# Minibinder mutations against very-short-patch-repair endonuclease

The target is very-short-patch-repair endonuclease from Sphingomonadales.

Target sequence: MLHGPKDTQHRARILRQSMTLPEILLWQELRKRPAGLRFRRQHPAGVYVLDFFCPRHRLAVEVDGEVHGRGDAPERDAVRDLWLAADGIRVLRIRAKDVLKDVEAVVLHISTSARG

Starting binder sequence: QDDEEDGPNGEARTPAGRELKRRLLRLARQARRDIRRAGAFENDRLFMAMYRYYMRRYEAIYAEYRREQAQ

All structures here are predicted, and every binding outcome is computed from them rather than measured.

## Step 1: p.Phe41Val

Binder Phe41, in the loop between the two helices, rests against target Leu100 and Lys101, while its backbone hydrogen-bonds to target Lys97. Compared with the starting design, p.Phe41Val produces looser predicted binding.

Valine keeps the hydrogen bond and the Lys101 contact but loses Leu100, and the salt bridge from binder Glu42 to Lys101 disappears. The shorter side chain probably cannot span this patch. The starting sequence remains the working design.

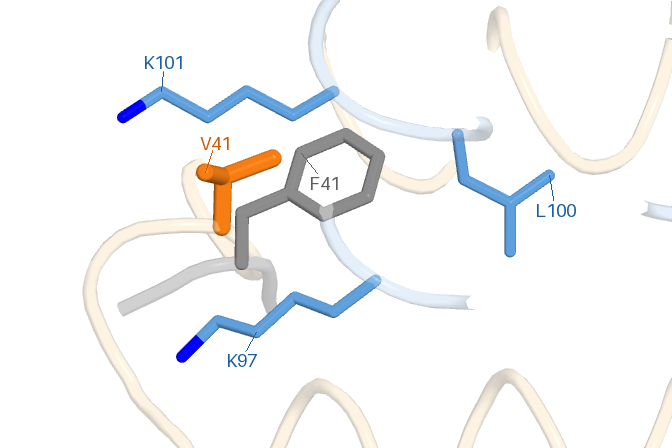
The p.Phe41Val site, with the old side chain in gray, the new one in orange and target Lys97, Leu100 and Lys101 in blue. Only one of the repeated predictions is pictured each time, with dashes for its possible hydrogen bonds; only those that persist from model to model count as bonds in the text.

## Step 2: p.Tyr62Glu

Tyr62, on binder helix 2, lies against target Gln17 and Ser18 and hydrogen-bonds to the Gln17 backbone. In terms of predicted binding, p.Tyr62Glu makes the binder superior to the working design.

Glutamate only grazes target Ser18 and Met19, so direct contacts do not explain the gain. Its negative charge may suit the arginine-rich stretch of the target just before this loop. The mutation is carried forward.

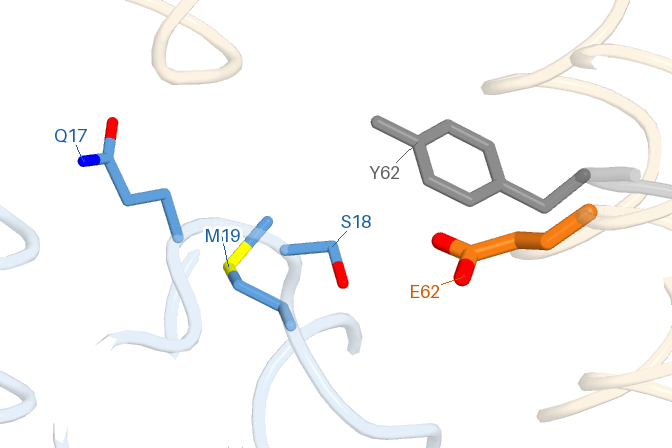
Close-up of p.Tyr62Glu with target Gln17, Ser18 and Met19.

## Step 3: p.Glu4Asp

Glu4, in the binder's N-terminal loop, has no lasting contact with the target. In the modelled complex, the p.Glu4Asp variant binds about as favorably as the working design.

Aspartate finds no partner either, and shortening a free side chain while keeping its charge probably changes little. Glu4 stays.

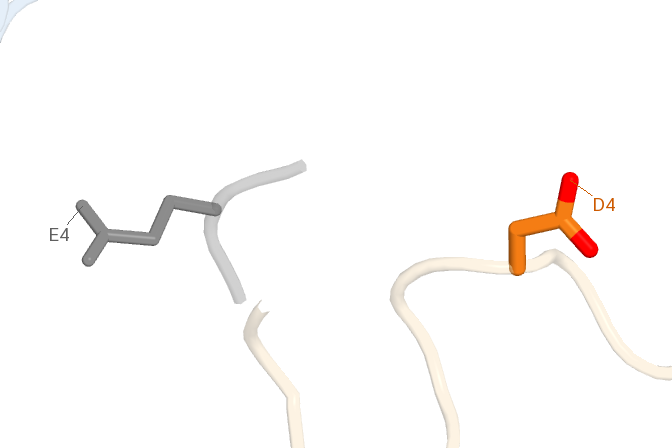
The p.Glu4Asp site, with the old binder laid onto the new pose and no target residue near enough to draw.

## Step 4: p.Asp3Asn

Binder Asp3, in the same loop, just brushes target Arg38. Set against the working design, p.Asp3Asn gives roughly equivalent computed binding.

Asparagine makes no stable contact, while the backbone of binder Asp6 gains a hydrogen bond to target Arg41. The lost charge seems either unimportant or offset by that bond. The mutation is not kept.

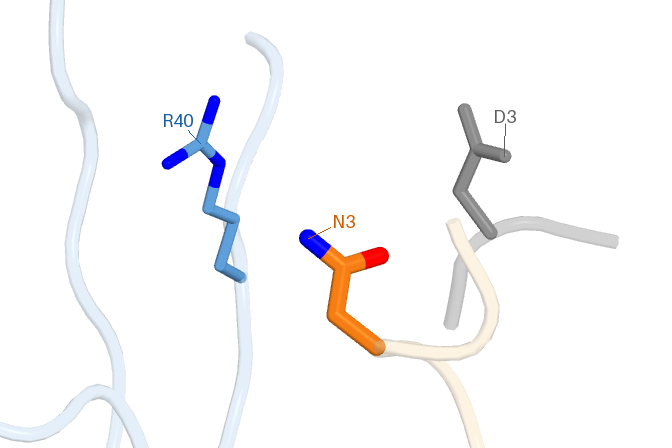
The p.Asp3Asn site near target Arg40, with the old binder overlaid on the new pose.

## Step 5: p.Ala28Gln

Ala28, on binder helix 1, nestles against target Leu21 and Leu25. For binding the target, p.Ala28Gln is predicted to make the binder inferior to the working design.

Glutamine keeps only the Leu25 contact, and the binder's own Leu25 loses target Ile24. A longer, polar side chain probably fits poorly where the helix closely approaches this hydrophobic surface. Ala28 is retained.

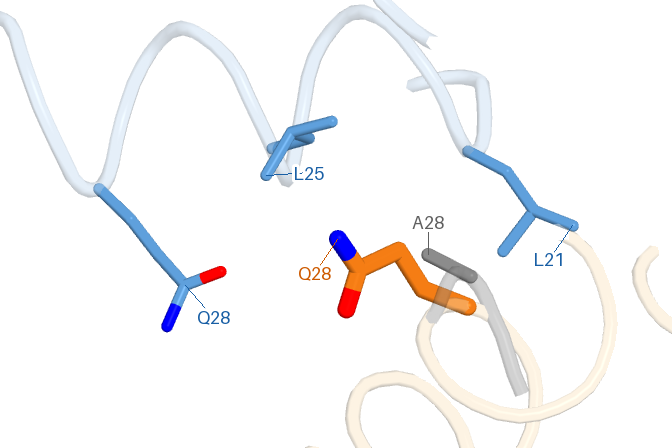
Close-up of p.Ala28Gln with target Leu21, Leu25 and Gln28.

## Step 6: p.Tyr51Gly

Tyr51, on binder helix 2, sits against target Pro22 and Leu100. In the modelled complex, the p.Tyr51Gly variant binds far less favorably than the working design.

No reliable pose emerges, so new contacts cannot be assigned. Glycine removes a ring that bridges two target helices, and its flexibility may also weaken the binder's helix. Tyr51 stays.

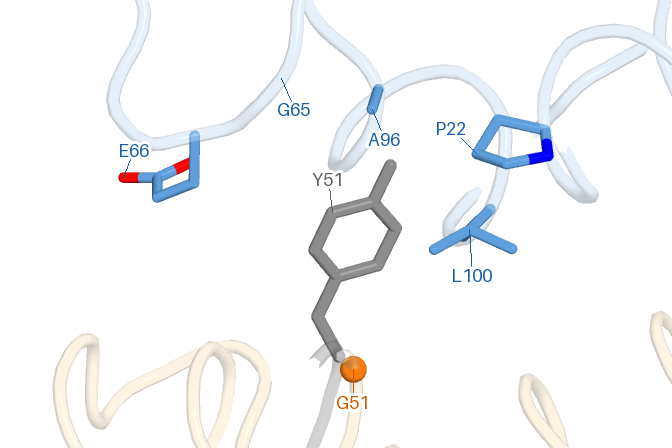
The p.Tyr51Gly site with target Pro22, Gly65, Glu66, Ala96 and Leu100.

## Step 7: p.Asp44Leu

Asp44, near the start of binder helix 2, forms a salt bridge with target Lys97. Relative to the working design, p.Asp44Leu produces much looser predicted binding.

The variant cannot be placed on the target with confidence. Leucine cannot pair with lysine's charge, and the helix may also miss aspartate, which often stabilizes a first turn. Asp44 is kept.

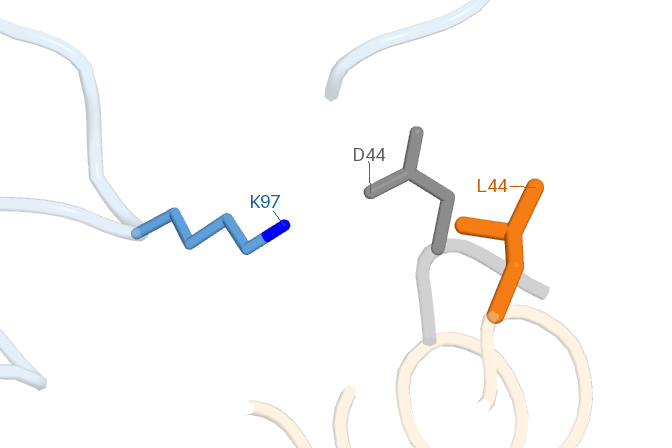
The p.Asp44Leu variant laid onto the earlier design's pose, beside target Lys97.

## Step 8: p.Glu4Gly

Binder Glu4 still has no steady partner on the target. In terms of expected binding, p.Glu4Gly leaves the binder about on par with the working design.

Glycine makes only glancing contact with target Arg41. Since even removing the side chain is tolerated, this loop position probably contributes little. The working design is unchanged.

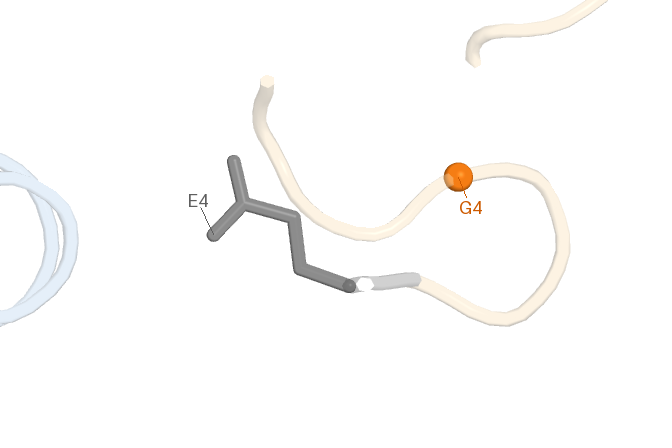
The p.Glu4Gly site, with the old binder overlaid on the new pose and no target residue within drawing range.

## Step 9: p.Leu24Val

Leu24, on binder helix 1, leans on target Ile24. In the predicted complex, the p.Leu24Val variant binds about as well as the working design.

Valine still reaches Ile24, which binder Tyr58 now touches too. A smaller hydrophobic side chain apparently serves here without adding an advantage. Leu24 stays.

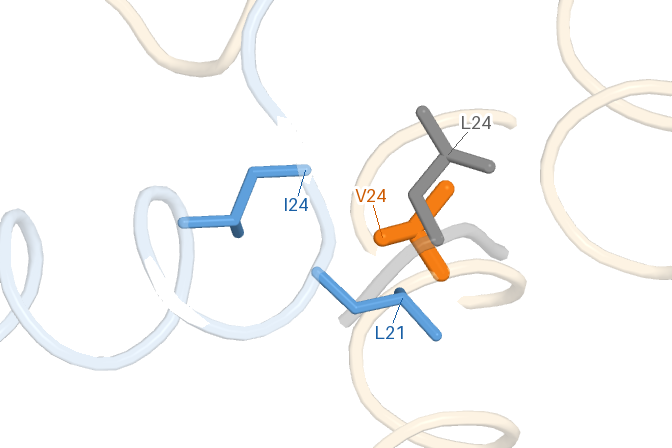
Close-up of p.Leu24Val with target Leu21 and Ile24.

## Step 10: p.Met48Asn

Met48, on binder helix 2, rests on target Glu66. Compared with the working design, p.Met48Asn yields essentially equivalent predicted binding.

Asparagine touches target Glu66 and Val67 and hydrogen-bonds to the Val67 backbone. Binder Asp44 and Phe47 also pick up Val67. The cost of shedding water from a polar group may cancel these additions. The mutation is not adopted.

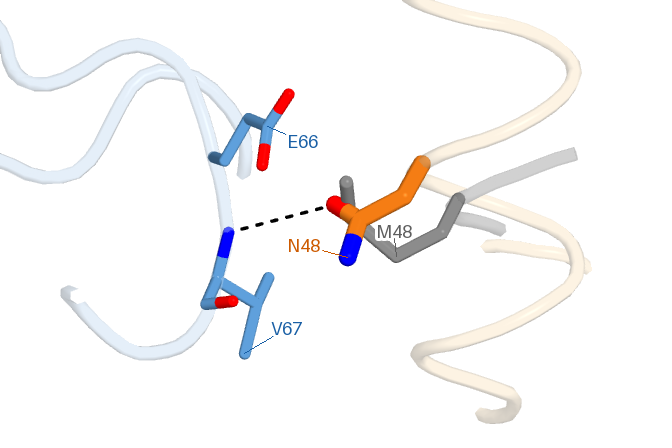
Close-up of p.Met48Asn with target Glu66 and Val67.

## Step 11: p.Met48Val

Binder Met48, still against target Glu66, now gives way to a short, branched residue. For target binding, p.Met48Val is expected to put the binder roughly level with the working design.

Valine loses Glu66 and merely skims target Val67, which suggests that methionine's contact is dispensable. Met48 remains.

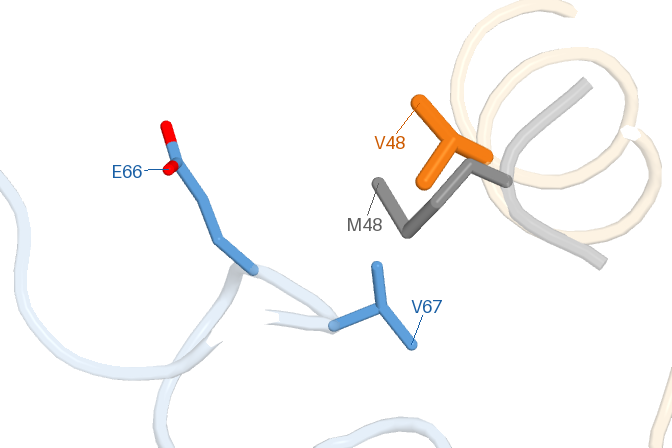
The p.Met48Val site beside target Glu66 and Val67.

## Step 12: p.Tyr51Gln

Binder Tyr51 spans target Pro22 and Leu100. In the computed complex, the p.Tyr51Gln variant binds less favorably than the working design.

Glutamine scarcely reaches Leu100, and binder Met55 loses target Leu21. The penalty is smaller than with glycine, but glutamine suits a helix and still falls short, so the ring's broad hydrophobic surface likely matters in itself. Tyr51 is retained.

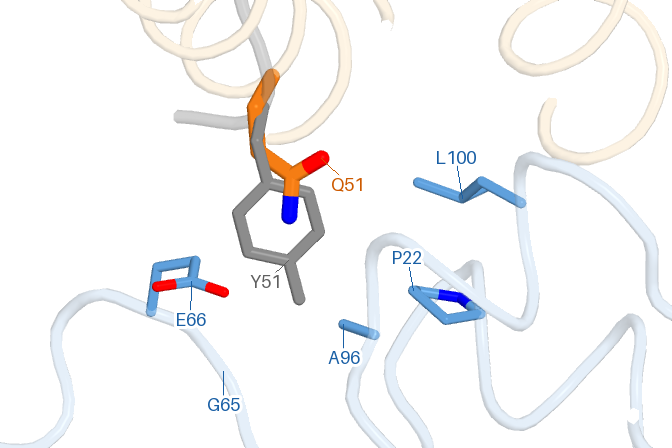
Close-up of p.Tyr51Gln with target Pro22, Gly65, Glu66, Ala96 and Leu100.

## Step 13: p.Phe47Ser

Phe47, on binder helix 2, presses against target Lys97 and Leu100. Set against the working design, p.Phe47Ser produces far looser computed binding.

The resulting pose is too uncertain to interpret. Small, polar serine presumably cannot cover the leucine and the hydrocarbon part of the lysine as the ring does. Phe47 stays.

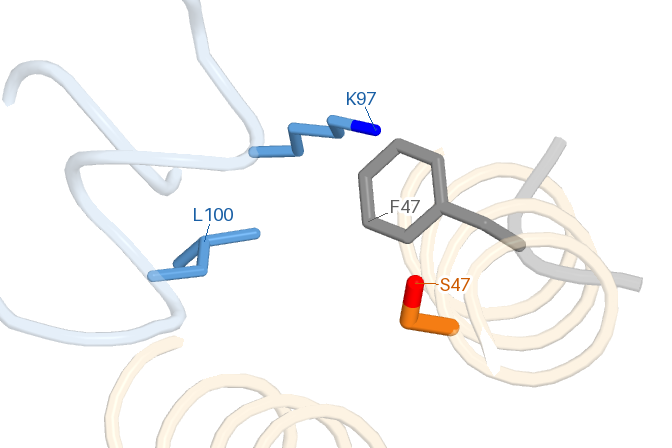
The p.Phe47Ser site with target Lys97 and Leu100.

## Step 14: p.Tyr58Glu

Tyr58, on binder helix 2, touches target Leu21 and hydrogen-bonds to target Ser18 and the backbone of Met19. In terms of predicted binding, p.Tyr58Glu makes the binder superior to the working design.

Glutamate keeps the Leu21 contact and loses both hydrogen bonds, so the contacts do not account for the improvement. Longer-range attraction to target Arg13 and its basic neighbors is one possibility. The mutation joins p.Tyr62Glu in the working design.

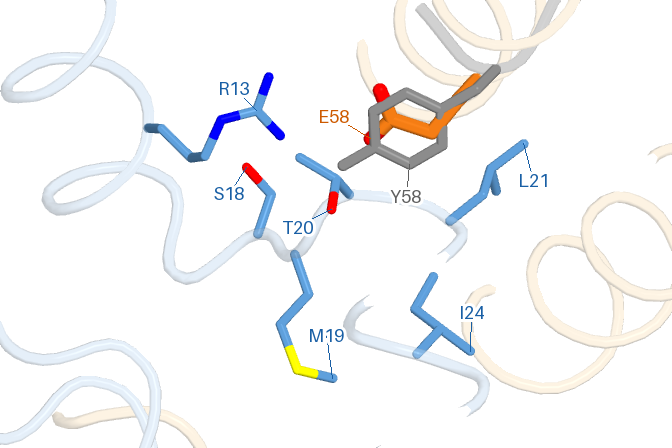
Close-up of p.Tyr58Glu with target Arg13, Ser18, Met19, Thr20, Leu21 and Ile24.

## Step 15: p.Asp3Glu

In the updated working design, binder Asp3 lies against target Arg40. In the modelled complex, the p.Asp3Glu variant binds about as favorably as that design.

Glutamate holds no steady contact, while binder Phe41 gains packing against target Lys97. As with asparagine, the side chain at this position seems to matter little. Asp3 is kept.

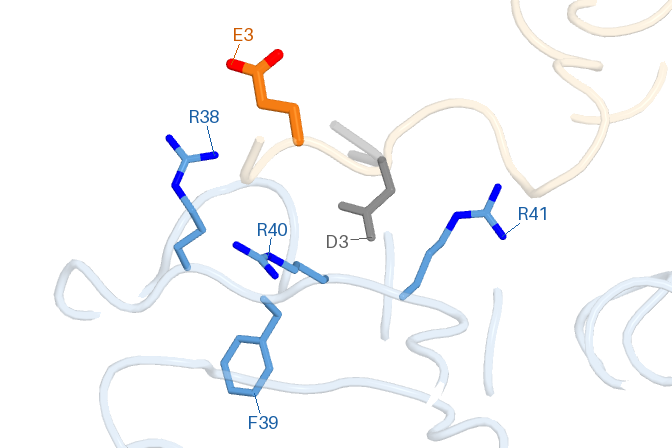
The p.Asp3Glu site with target Arg38, Phe39, Arg40 and Arg41.

## Step 16: p.Met48Glu

Binder Met48 continues to touch target Glu66. Relative to the working design, p.Met48Glu gives about equivalent predicted binding.

Glutamate settles against target Val67 instead, perhaps avoiding the like charge of Glu66, and binder Phe41 again adds packing against target Lys97. Tolerance of polar, branched and acidic residues suggests a peripheral position. Met48 stays.

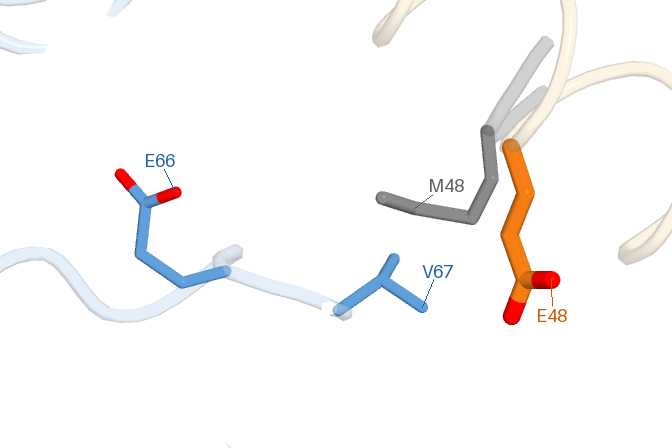
Close-up of p.Met48Glu with target Glu66 and Val67.

## Step 17: p.Glu4Asp

Binder Glu4 now rests against target Trp27, a contact it lacks in step 3. In terms of computed binding, p.Glu4Asp leaves the binder roughly on par with the working design.

Aspartate keeps no lasting contact, so the touch on Trp27 is probably incidental to a mobile loop. The mutation is not carried forward.

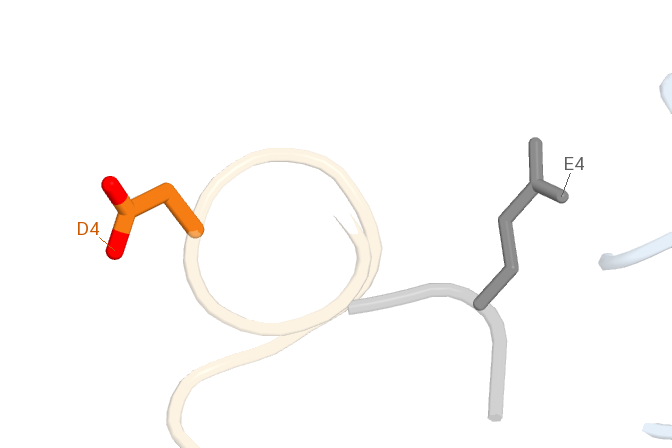
The p.Glu4Asp site, with the old binder superimposed on the new pose and no target residue close enough to show.

## What the predictions favor

The best design of the series carries p.Tyr58Glu and p.Tyr62Glu. Its interface is confidently modelled, and its predicted binding is far better than that of the starting design.

Final binder sequence: QDDEEDGPNGEARTPAGRELKRRLLRLARQARRDIRRAGAFENDRLFMAMYRYYMRREEAIEAEYRREQAQ

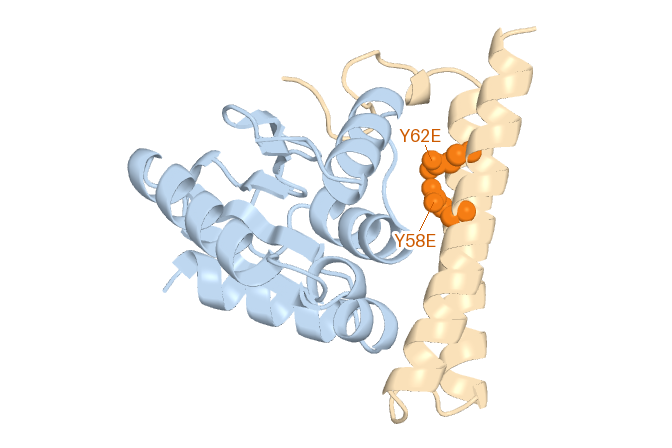
The whole final complex, with the target in pale blue, the binder in pale orange and the side chains that differ from the start as orange spheres.

The predictions favor large aromatic side chains at binder positions 41, 47 and 51, gathered around target Leu100, and an aspartate at 44 to pair with target Lys97. On binder helix 1, they favor a small residue at 28 against target Leu21 and Leu25, while either leucine or valine serves at 24. At binder positions 58 and 62, glutamate is preferred to tyrosine despite the lost hydrogen bonds, possibly for its charge. Binder positions 3, 4 and 48 accept every substitution tried, without benefit.

The changes to avoid are small or polar replacements for the aromatic residues around target Leu100, a hydrophobic residue in place of binder Asp44, and a long polar side chain at binder position 28.